# Shaping a nanobody paratope against a mixed surface of ATP23

## The chemical problem

The target was the mitochondrial inner membrane protease ATP23 from fungi, a metalloprotease. The surface addressed here posed a mixed problem. A strand-rich patch exposed leucine, isoleucine and phenylalanine side chains, which reward burial under something greasy, but lysines and acids lay around it, and these penalize a partner that leaves their charges unanswered. Nearby loops added prolines, which offer flat, nonpolar faces with little capacity for hydrogen bonding. A binder therefore had to combine nonpolar contact with well-placed polar groups.

The scaffold was a nanobody, a single antibody domain that reaches its target mainly through three loops, CDR1 to CDR3. No molecule described here was made or assayed: structures and binding effects alike are computed predictions. Residues are numbered sequentially along each chain as shown.

Target, ATP23: MSDTNGQVTTTPASVPSVQEELTPEKKASLCAKCDEHKKWMMEYSPSVRFMFEQIKQAGGYVSPNKIKCEICPDPKLGGFHPELGIQLCANYIPDKWVLNDTLSHELVHWYDNTRFKVDWMNLRHHACSEIRAASLSGECAIMTEFWRNSGMMRIAKGHQVCVKRRAALSVVGHPKCRDMDHANQIVDEVFRSCFNDTRPFEMIYR

Starting nanobody: QVQLVESGGGLVQVGGSLRLSCVVSGSVSEILSMGWYRQAPGKRREMVADIHRSGKAEYAGSVKGRFTISRDNAKKTSYLQMNNVKPEDTGVYYCRLLSFNEYWGQGTQVTVSS

Predicted structure:
């Protein structure tokens, strides 16, 4: 089986059931809804707009035509490829809030690729960007509600568990990754440094 | 539905030439590369040639200098020109399209007769 040559994909928090065969009309409807939500996020989402600006300041540019809503054959929410841009999987993204988290996640990969010399065929580089994207995108945010007055330490641990799990699920799909144990080893190896690297954010909730 | 349709396979004499074509149908947003792989009976599928959308081509050592891969982006088609074919070129040739996803054709048989 072939090498995906540096594509980074975002795996759902749980694997969806096998997708039933979709009619062409249903596929078009799903992609149209995805495009509508994408346009709304690009105009009004604070996280998406912030990432666009930060990528621009890092010397890159996110062309809107490089963010594609598609019907994906395998269960995933989206992906990033340095040459192709961002894929949003219209048939697996259930609502606009998940779309916002997915797009924010892939924009962290775009930022990393622009700001650093990422070798996407290097497991540790891949894992680091996945840790950062999962941490910074909001997809683990419900595990990270910090209240200043609080006994929220278990919620803080939950955030790191969520980030590690999501990163390992992405890393295990990498062509150089042998299995889930290997994915977990790589994630654990780079976790502290990559999790603490919050660029471009200066203050985040953890 | 992305589909890859190979054509041009068949019987060819040693030293002869054959041209394989692979046409992409259906919706695919961006094509990063198109390639050709082959599988002989009892062997693993191996890369034969790959052409990146920039036009850069890569070849297996066993076919370098004899095979040429090209692509027509407007027609979403890749071609494999096989010259000076050898018996070891016999096998099923599969078209590969790499985008955000990877797609394969059904394969076309190439048989080099002695």
């Amino acid at each position: 089986m072939s090498d995906t040559n540096g594509q980074v994909t975002t795996t759902p928090a749980s694997v969806p059931s096998v997708q039933e065969e979709l009619t062409p009309e249903k596929k078009a409807s799903l992609c149209a809804k995805c495009d509508e939500h994408k346009k709304w996020m690009m105009e009004y989402s604070p996280s998406v707009r912030f990432m666009f600006e930060q990528i621009k300041q890092a010397g890159g540019y996110v062309s809107p035509n490089k963010i594609k809503c598609e019907i994906c054959p395998d269960p995933k929410l989206g992906g990033f490829h340095p040459e192709l841009g961002i894929q949003l999987c219209a048939n697996y993204i259930p609502d606009k809030w998940v779309l916002n988290d997915t797009l924010s996640h892939e924009l962290v990969h775009w930022y990393d690729n622009t700001r650093f010399k990422v070798d996407w065929m290097n497991l540790r580089h891949h894992a680091c960007s996945e840790i950062r994207a999962a941490s910074l995108s909001g997809e683990c945010a419900i595990m990270t509600e910090f209240w200043r007055n609080s006994g929220m330490m278990r919620i803080a641990k939950g955030h790191q568990v969520c980030v590690k799990r999501r990163a390992a699920l992405s890393v295990v799909g990498h062509p150089k990754c042998r299995d889930m144990d290997h994915a977990n080893q790589i994630v654990d190896e780079v976790f502290r440094s990559c999790f603490n690297d919050t660029r471009p954010f200066e203050m985040i909730y953890r | 539905q992305v589909q890859l349709v190979e054509s041009g396979g068949g019987l060819v004499q040693v030293g002869g030439s054959l041209r394989l074509s692979c046409v992409v149908s259906g919706s695919v947003s961006e094509i990063l590369s198109m390639g050709w792989y082959r599988q002989a009976p009892g062997k693993r599928r191996e890369m034969v040639a790959d052409i990146h959308r920039s036009g850069k081509a890569e070849y297996a050592g066993s076919v370098k200098g004899r095979f040429t891969i090209s692509r027509d982006n407007a027609k979403k088609t890749s071609y494999l020109q096989m010259n000076n074919v050898k018996p070891e070129d016999t096998g099923v040739y599969y078209c590969r399209l790499l985008s955000f996803n990877e797609y394969w054709g059904q394969g076309t048989q190439v048989t080099v007769s002695s």

In the starting model, F100 of CDR3 lay over the target's H81, L84, G85, I86 and Q87. Beside it, N101 packed against the target's P73 and hydrogen-bonded to K76, while L98 touched T4. From CDR1, S29 hydrogen-bonded to E70, E30 formed a salt bridge with K68, and L32 packed on H81, E83 and L84. From CDR2, H52 and R53 both hydrogen-bonded to E83, R53 through the target's backbone.

## The CDR3 tip: positions 101, 103 and 100

The first mutant carried N101I, which replaced a polar CDR3 side chain with a branched hydrocarbon one. N101 had both packed on the target's P73 and hydrogen-bonded to K76. Compared with the working design, N101I was predicted to reduce affinity for the target, and the starting sequence was retained. I101 still packed on P73, but the hydrogen bond to K76 was gone, as were two CDR1 contacts, the S29 backbone hydrogen bond to E70 and the packing of L32 on L84. A likely reason is that isoleucine cannot hydrogen-bond through its side chain, leaving the lysine without its polar partner.

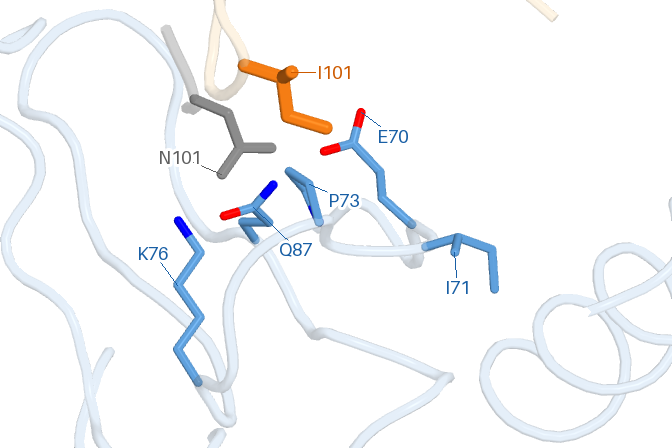
Close-up of N101I with the target's E70, I71, P73, K76 and Q87; the old side chain is gray, the new one orange and the target's residues blue. Dashes in these pictures mark polar contacts in a single prediction; the text follows the consensus of the predictions, so the two can differ.

The next mutant, Y103F, removed only a hydroxyl group near the end of CDR3. Y103 had made no more than glancing contact with the target's P73. For the binder in complex with ATP23, Y103F was predicted to be an affinity-neutral change, and it was not carried forward. F103 grazed the same proline just as lightly. With so little contact on either side of the change, the hydroxyl probably had little to contribute in this pose.

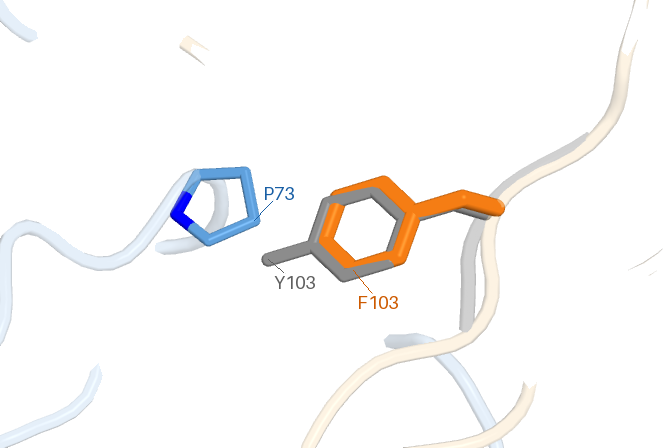
Close-up of Y103F beside the target's P73.

F100P exchanged the central aromatic residue of CDR3 for a compact, rigid one. F100 had covered the target's H81, L84, G85, I86 and Q87, the broadest contact made by any single binder residue. Of the two, the better binder of ATP23 was predicted to be the working design, by a large margin, so F100 stayed. The model gave no reliable placement for P100, and its contacts cannot be read. The likeliest cause is lost nonpolar area, since proline is much smaller than phenylalanine.

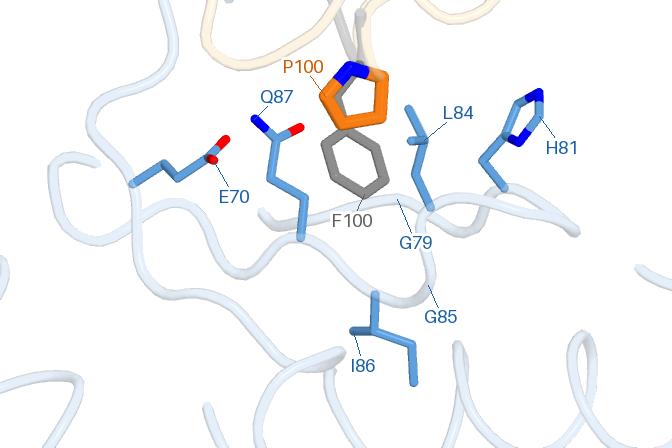
Close-up of F100P with the target's E70, G79, H81, L84, G85, I86 and Q87.

F100E tested a charged side chain at the same position, against the same set of target contacts. Introduced into the working design, F100E was predicted to produce a large loss in binding, and the working design again stood unchanged. E100 could not be placed with confidence either. Burying a negative charge against L84 and I86 is expected to be costly, because these target side chains offer it no polar compensation.

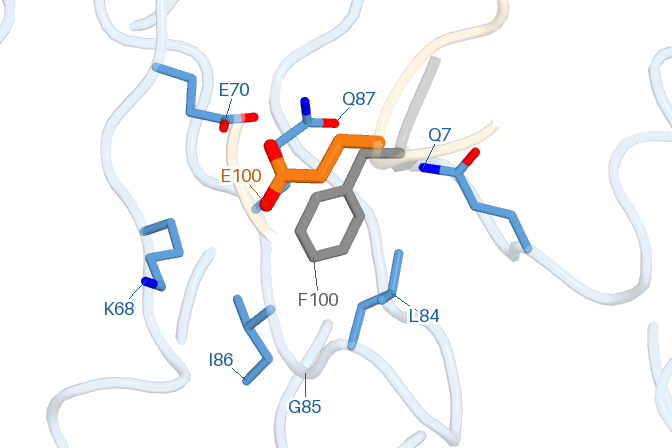
Close-up of F100E, with the mutant laid onto the earlier design's pose, and the target's Q7, K68, E70, L84, G85, I86 and Q87.

## The CDR3 flank: position 99 and its neighbors

S99N enlarged a small polar residue next to F100. S99 had only grazed the target's L84. Compared with the working design, S99N was predicted to preserve affinity for the target, and it was not adopted. N99 brushed Q7 as well as L84. Elsewhere, R53 gained a salt bridge with E83, the R96 side chain gained a hydrogen bond to the backbone of S2, and F100 also reached G79, while S29 lost its backbone hydrogen bond to E70. These gains and the loss may roughly have offset one another, although the contacts alone do not prove it.

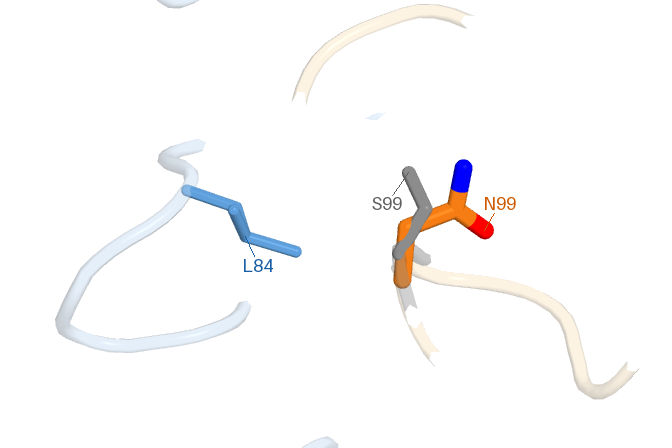
Close-up of S99N beside the target's L84.

A triple mutant then combined L98F, N101S and E102Y, all in CDR3. In the working design, L98 packed on the target's T4, N101 packed on P73 and hydrogen-bonded to K76, and E102 lay only loosely against M1 and S2. For the binder in complex with ATP23, the combination was predicted to be an affinity-enhancing change, and all three mutations were carried forward. The binder settled into a shifted pose. F98 now packed on H81, S101 hydrogen-bonded to both D74 and K76, and Y102 packed on P175. F100 extended its contact to G79 and F80, and V2 of the framework met P73. In exchange, S29 lost its packing on K68 and its backbone hydrogen bond to E70. The gain may reflect added aromatic contact alongside a retained polar link to K76, but the three mutations were made together and their shares cannot be separated.

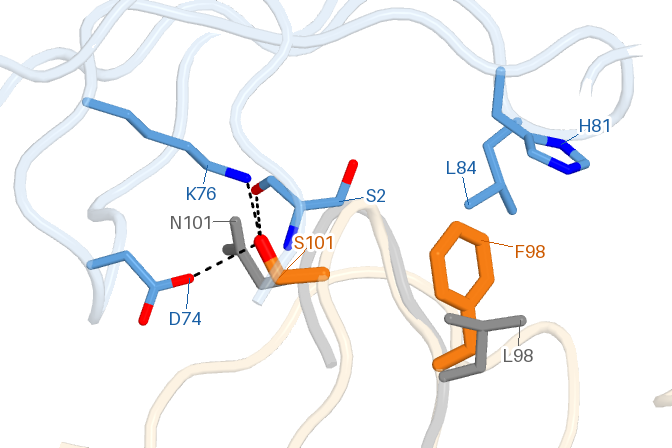
Close-up of N101S and L98F, with the old binder laid onto the new pose, and the target's S2, D74, K76, H81 and L84.

## Positions 100 and 103 in the shifted pose

F100N placed a small polar amide at the center of the new interface, where F100 now packed on the target's G79, F80, H81, L84, G85, I86 and Q87. Of the two, the better binder was predicted to be the working design, again by a large margin, and F100 was kept. N100 had no dependable position in the model. Asparagine probably offered too little nonpolar surface for this greasy patch.

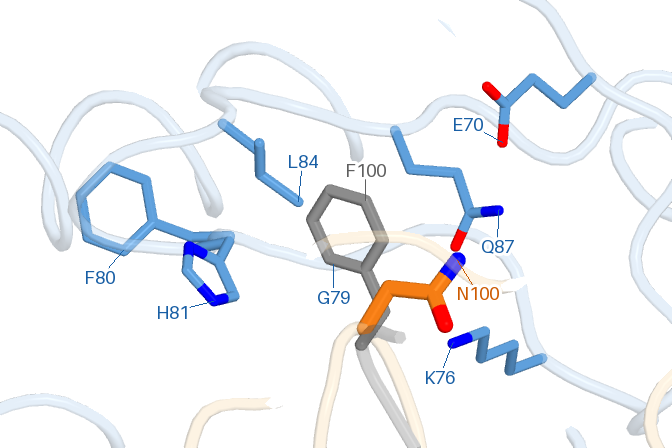
Close-up of F100N with the target's E70, K76, G79, F80, H81, L84 and Q87.

Y103F was then made a second time, in a changed setting. Y103 now packed on the target's P73 and D74 and also hydrogen-bonded to D74. Introduced into the working design, Y103F was predicted to produce a gain in binding, and F103 was carried forward. F103 kept the packing on P73 and D74 without the hydrogen bond, and Y37 of the framework gained contact with P175. The bond to D74 was evidently dispensable in the model; a purely nonpolar ring may simply suit the proline better now that the two were in firm contact.

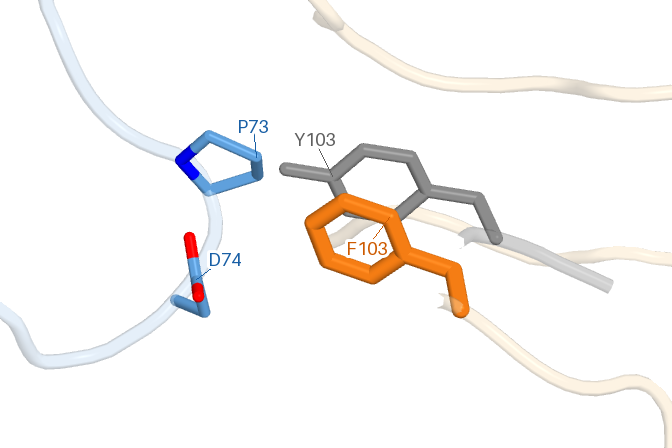
Close-up of Y103F with the target's P73 and D74.

## CDR1 and the base of CDR3: positions 30 and 96

E30W replaced an acidic CDR1 residue with the largest aromatic one. In the starting model E30 had paired with the target's K68, but in the working design its listed contact was packing on L84. Compared with the working design, E30W was predicted to reduce affinity for the target, and E30 was retained. W30 still packed on L84, while Y37 lost its contact with P175. The local contacts do not explain the loss; at most, they show that the bulkier ring brought no new partner.

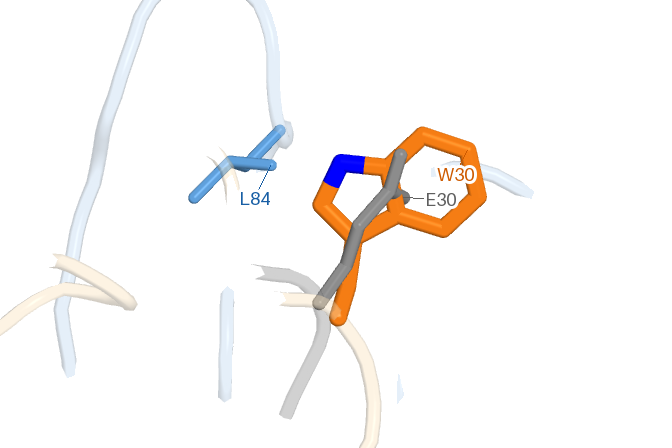
Close-up of E30W beside the target's L84.

R96I changed a positively charged residue at the base of CDR3 into a nonpolar one. R96 had no lasting contact with the target in the working design. For the binder in complex with ATP23, R96I was predicted to be an affinity-enhancing change, and I96 was carried forward. The new side chain made only slight contact with P175. A nonpolar group may be more at ease near that proline than a charged one, but so small a contact accounts for the gain only in part.

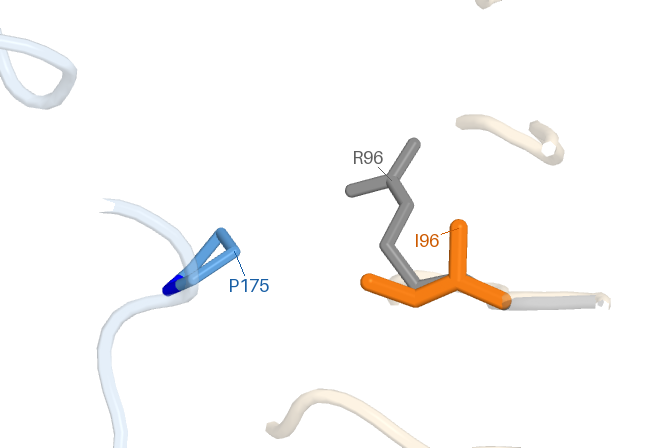
Close-up of R96I beside the target's P175.

## The 102 contact and the CDR3 core

Y102H exchanged one ring for a smaller, more polar one. Y102 had packed on the target's H174 and P175. Of the two, the better binder was predicted to be the working design, by a large margin, and Y102 remained. H102 packed on G173 and H174, and its side chain hydrogen-bonded to the backbone of G173, but contact with P175 was lost. F100 regained H81, whereas Y37 lost P175, F98 lost H81 and R53 lost its hydrogen bond to the backbone of E83. The new hydrogen bond probably could not repay the nonpolar contact given up.

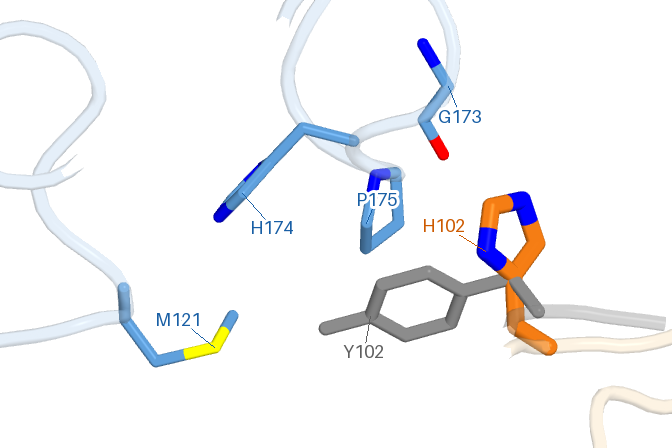
Close-up of Y102H with the target's M121, G173, H174 and P175.

Another triple mutant joined F98I, S99D and Y102E. In the working design F98 packed on the target's H81, S99 lay lightly against K76 and L84, and Y102 packed on H174 and P175. Introduced into the working design, the set was predicted to produce a large loss in binding, and none of it was kept. None of the three new side chains was placed reliably. Two aromatic rings were lost and two negative charges added, which plausibly weakened nonpolar packing, but the result does not show which mutation mattered most.

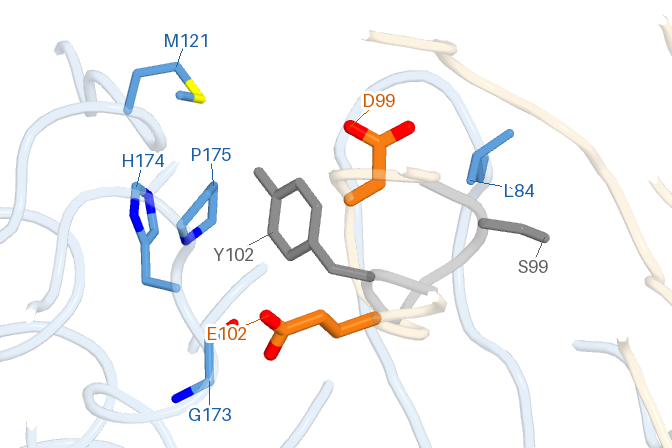
Close-up of Y102E and S99D, with the mutant laid onto the earlier design's pose, and the target's L84, M121, G173, H174 and P175.

Y102L kept position 102 nonpolar but removed its ring, and with it the surface that had packed on the target's H174 and P175. Compared with the working design, Y102L was predicted to reduce affinity for the target greatly, and Y102 stayed in place. L102 made no stable contact with the target, and both Y37 and W104 of the framework lost their packing on P175. Hydrophobicity alone was apparently insufficient here; the larger aromatic surface of tyrosine seems to have mattered.

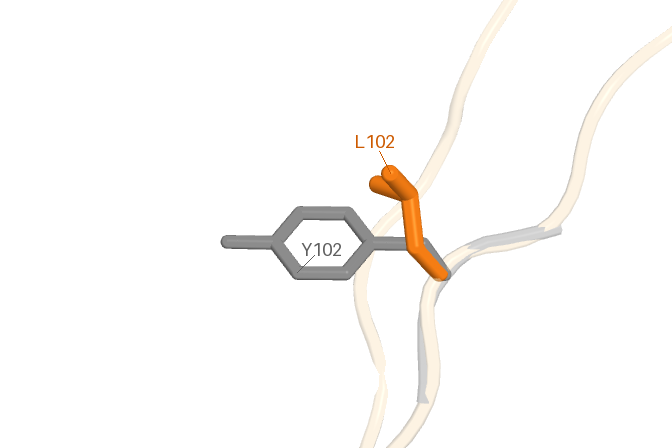
Close-up of Y102L, with the old binder laid onto the new pose and no target residue close enough to be drawn.

F100T put a small, partly polar side chain where F100 packed on the target's G79, F80, L84, G85, I86 and Q87. For the binder in complex with ATP23, F100T was predicted to be a strongly affinity-reducing change, and the working design was left as it was. The model could not position T100 with any certainty. Threonine is probably too small to replace the broad nonpolar cover of phenylalanine.

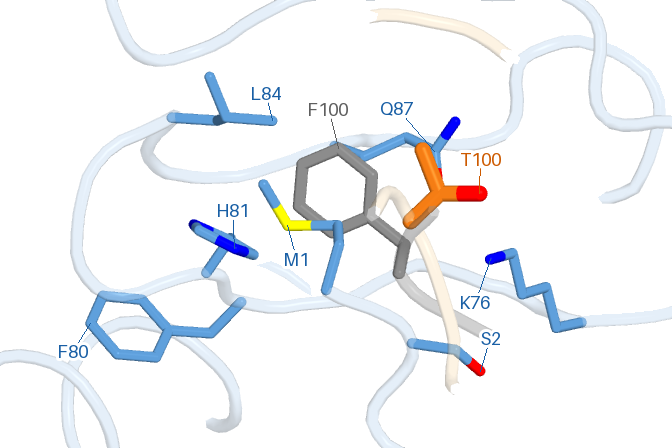
Close-up of F100T with the target's M1, S2, K76, F80, H81, L84 and Q87.

A further triple mutant combined S29K in CDR1 with F100L and S101Y in CDR3. S29 had hydrogen-bonded to the target's E70, F100 had packed on the same strand residues as before, and S101 had hydrogen-bonded to D74 and K76. Of the two, the better binder was predicted to be the working design, by a large margin, so all three original residues stayed. No trustworthy position emerged for K29, L100 or Y101. Loss of the phenylalanine ring may have contributed, but the combination cannot assign the blame.

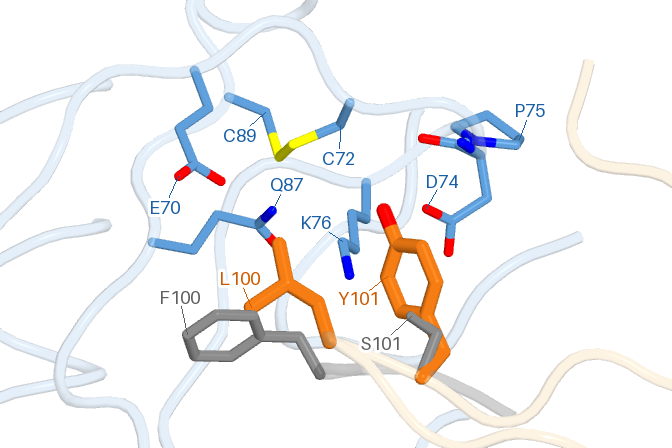
Close-up of F100L and S101Y, with the mutant laid onto the earlier design's pose, and the target's E70, C72, D74, P75, K76, Q87 and C89.

## The resulting interface

The best design overall was the working design reached with R96I. It differed from the starting nanobody by R96I, L98F, N101S, E102Y and Y103F, and was predicted to bind ATP23 far better than that start.

Final nanobody: QVQLVESGGGLVQVGGSLRLSCVVSGSVSEILSMGWYRQAPGKRREMVADIHRSGKAEYAGSVKGRFTISRDNAKKTSYLQMNNVKPEDTGVYYCILFSFSYFWGQGTQVTVSS

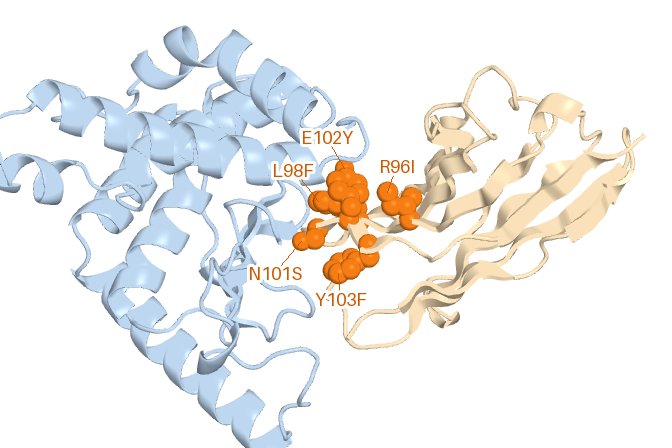
The whole final complex, with the target pale blue, the binder pale orange and the side chains that differ from the start shown as orange spheres.

## What this target wants from a binder

The predictions favored a large aromatic residue at binder position 100 above all. Phenylalanine covered the target's strand patch around F80, L84 and I86, and proline, glutamate, asparagine and threonine each brought a large predicted loss when tested alone. Leucine failed only in company, so its own effect remains open.

Position 102 favored tyrosine, packed on the target's H174 and P175. Histidine and leucine were each far weaker in prediction, suggesting that neither a smaller polar ring nor a nonpolar chain without a ring was enough. Position 103 favored phenylalanine once it lay firmly against P73 and D74; in the earlier pose, the same mutation made no difference.

Position 101 appeared to need a small polar side chain facing D74 and K76. Isoleucine alone was unfavorable, while serine kept the link to K76 within a successful combination. Phenylalanine at 98 came from that same combination, so its separate value is unproven. At 96, isoleucine was favored over arginine, though its slight contact leaves the reason uncertain.

Around this core, the predictions favored keeping E30 rather than tryptophan, and the final model retained polar contacts from S29 to E70 and from H52 and R53 to E83. The clearest thing to avoid was a small or charged residue at position 100, followed by the loss of tyrosine at 102 and of hydrogen-bonding ability at 101.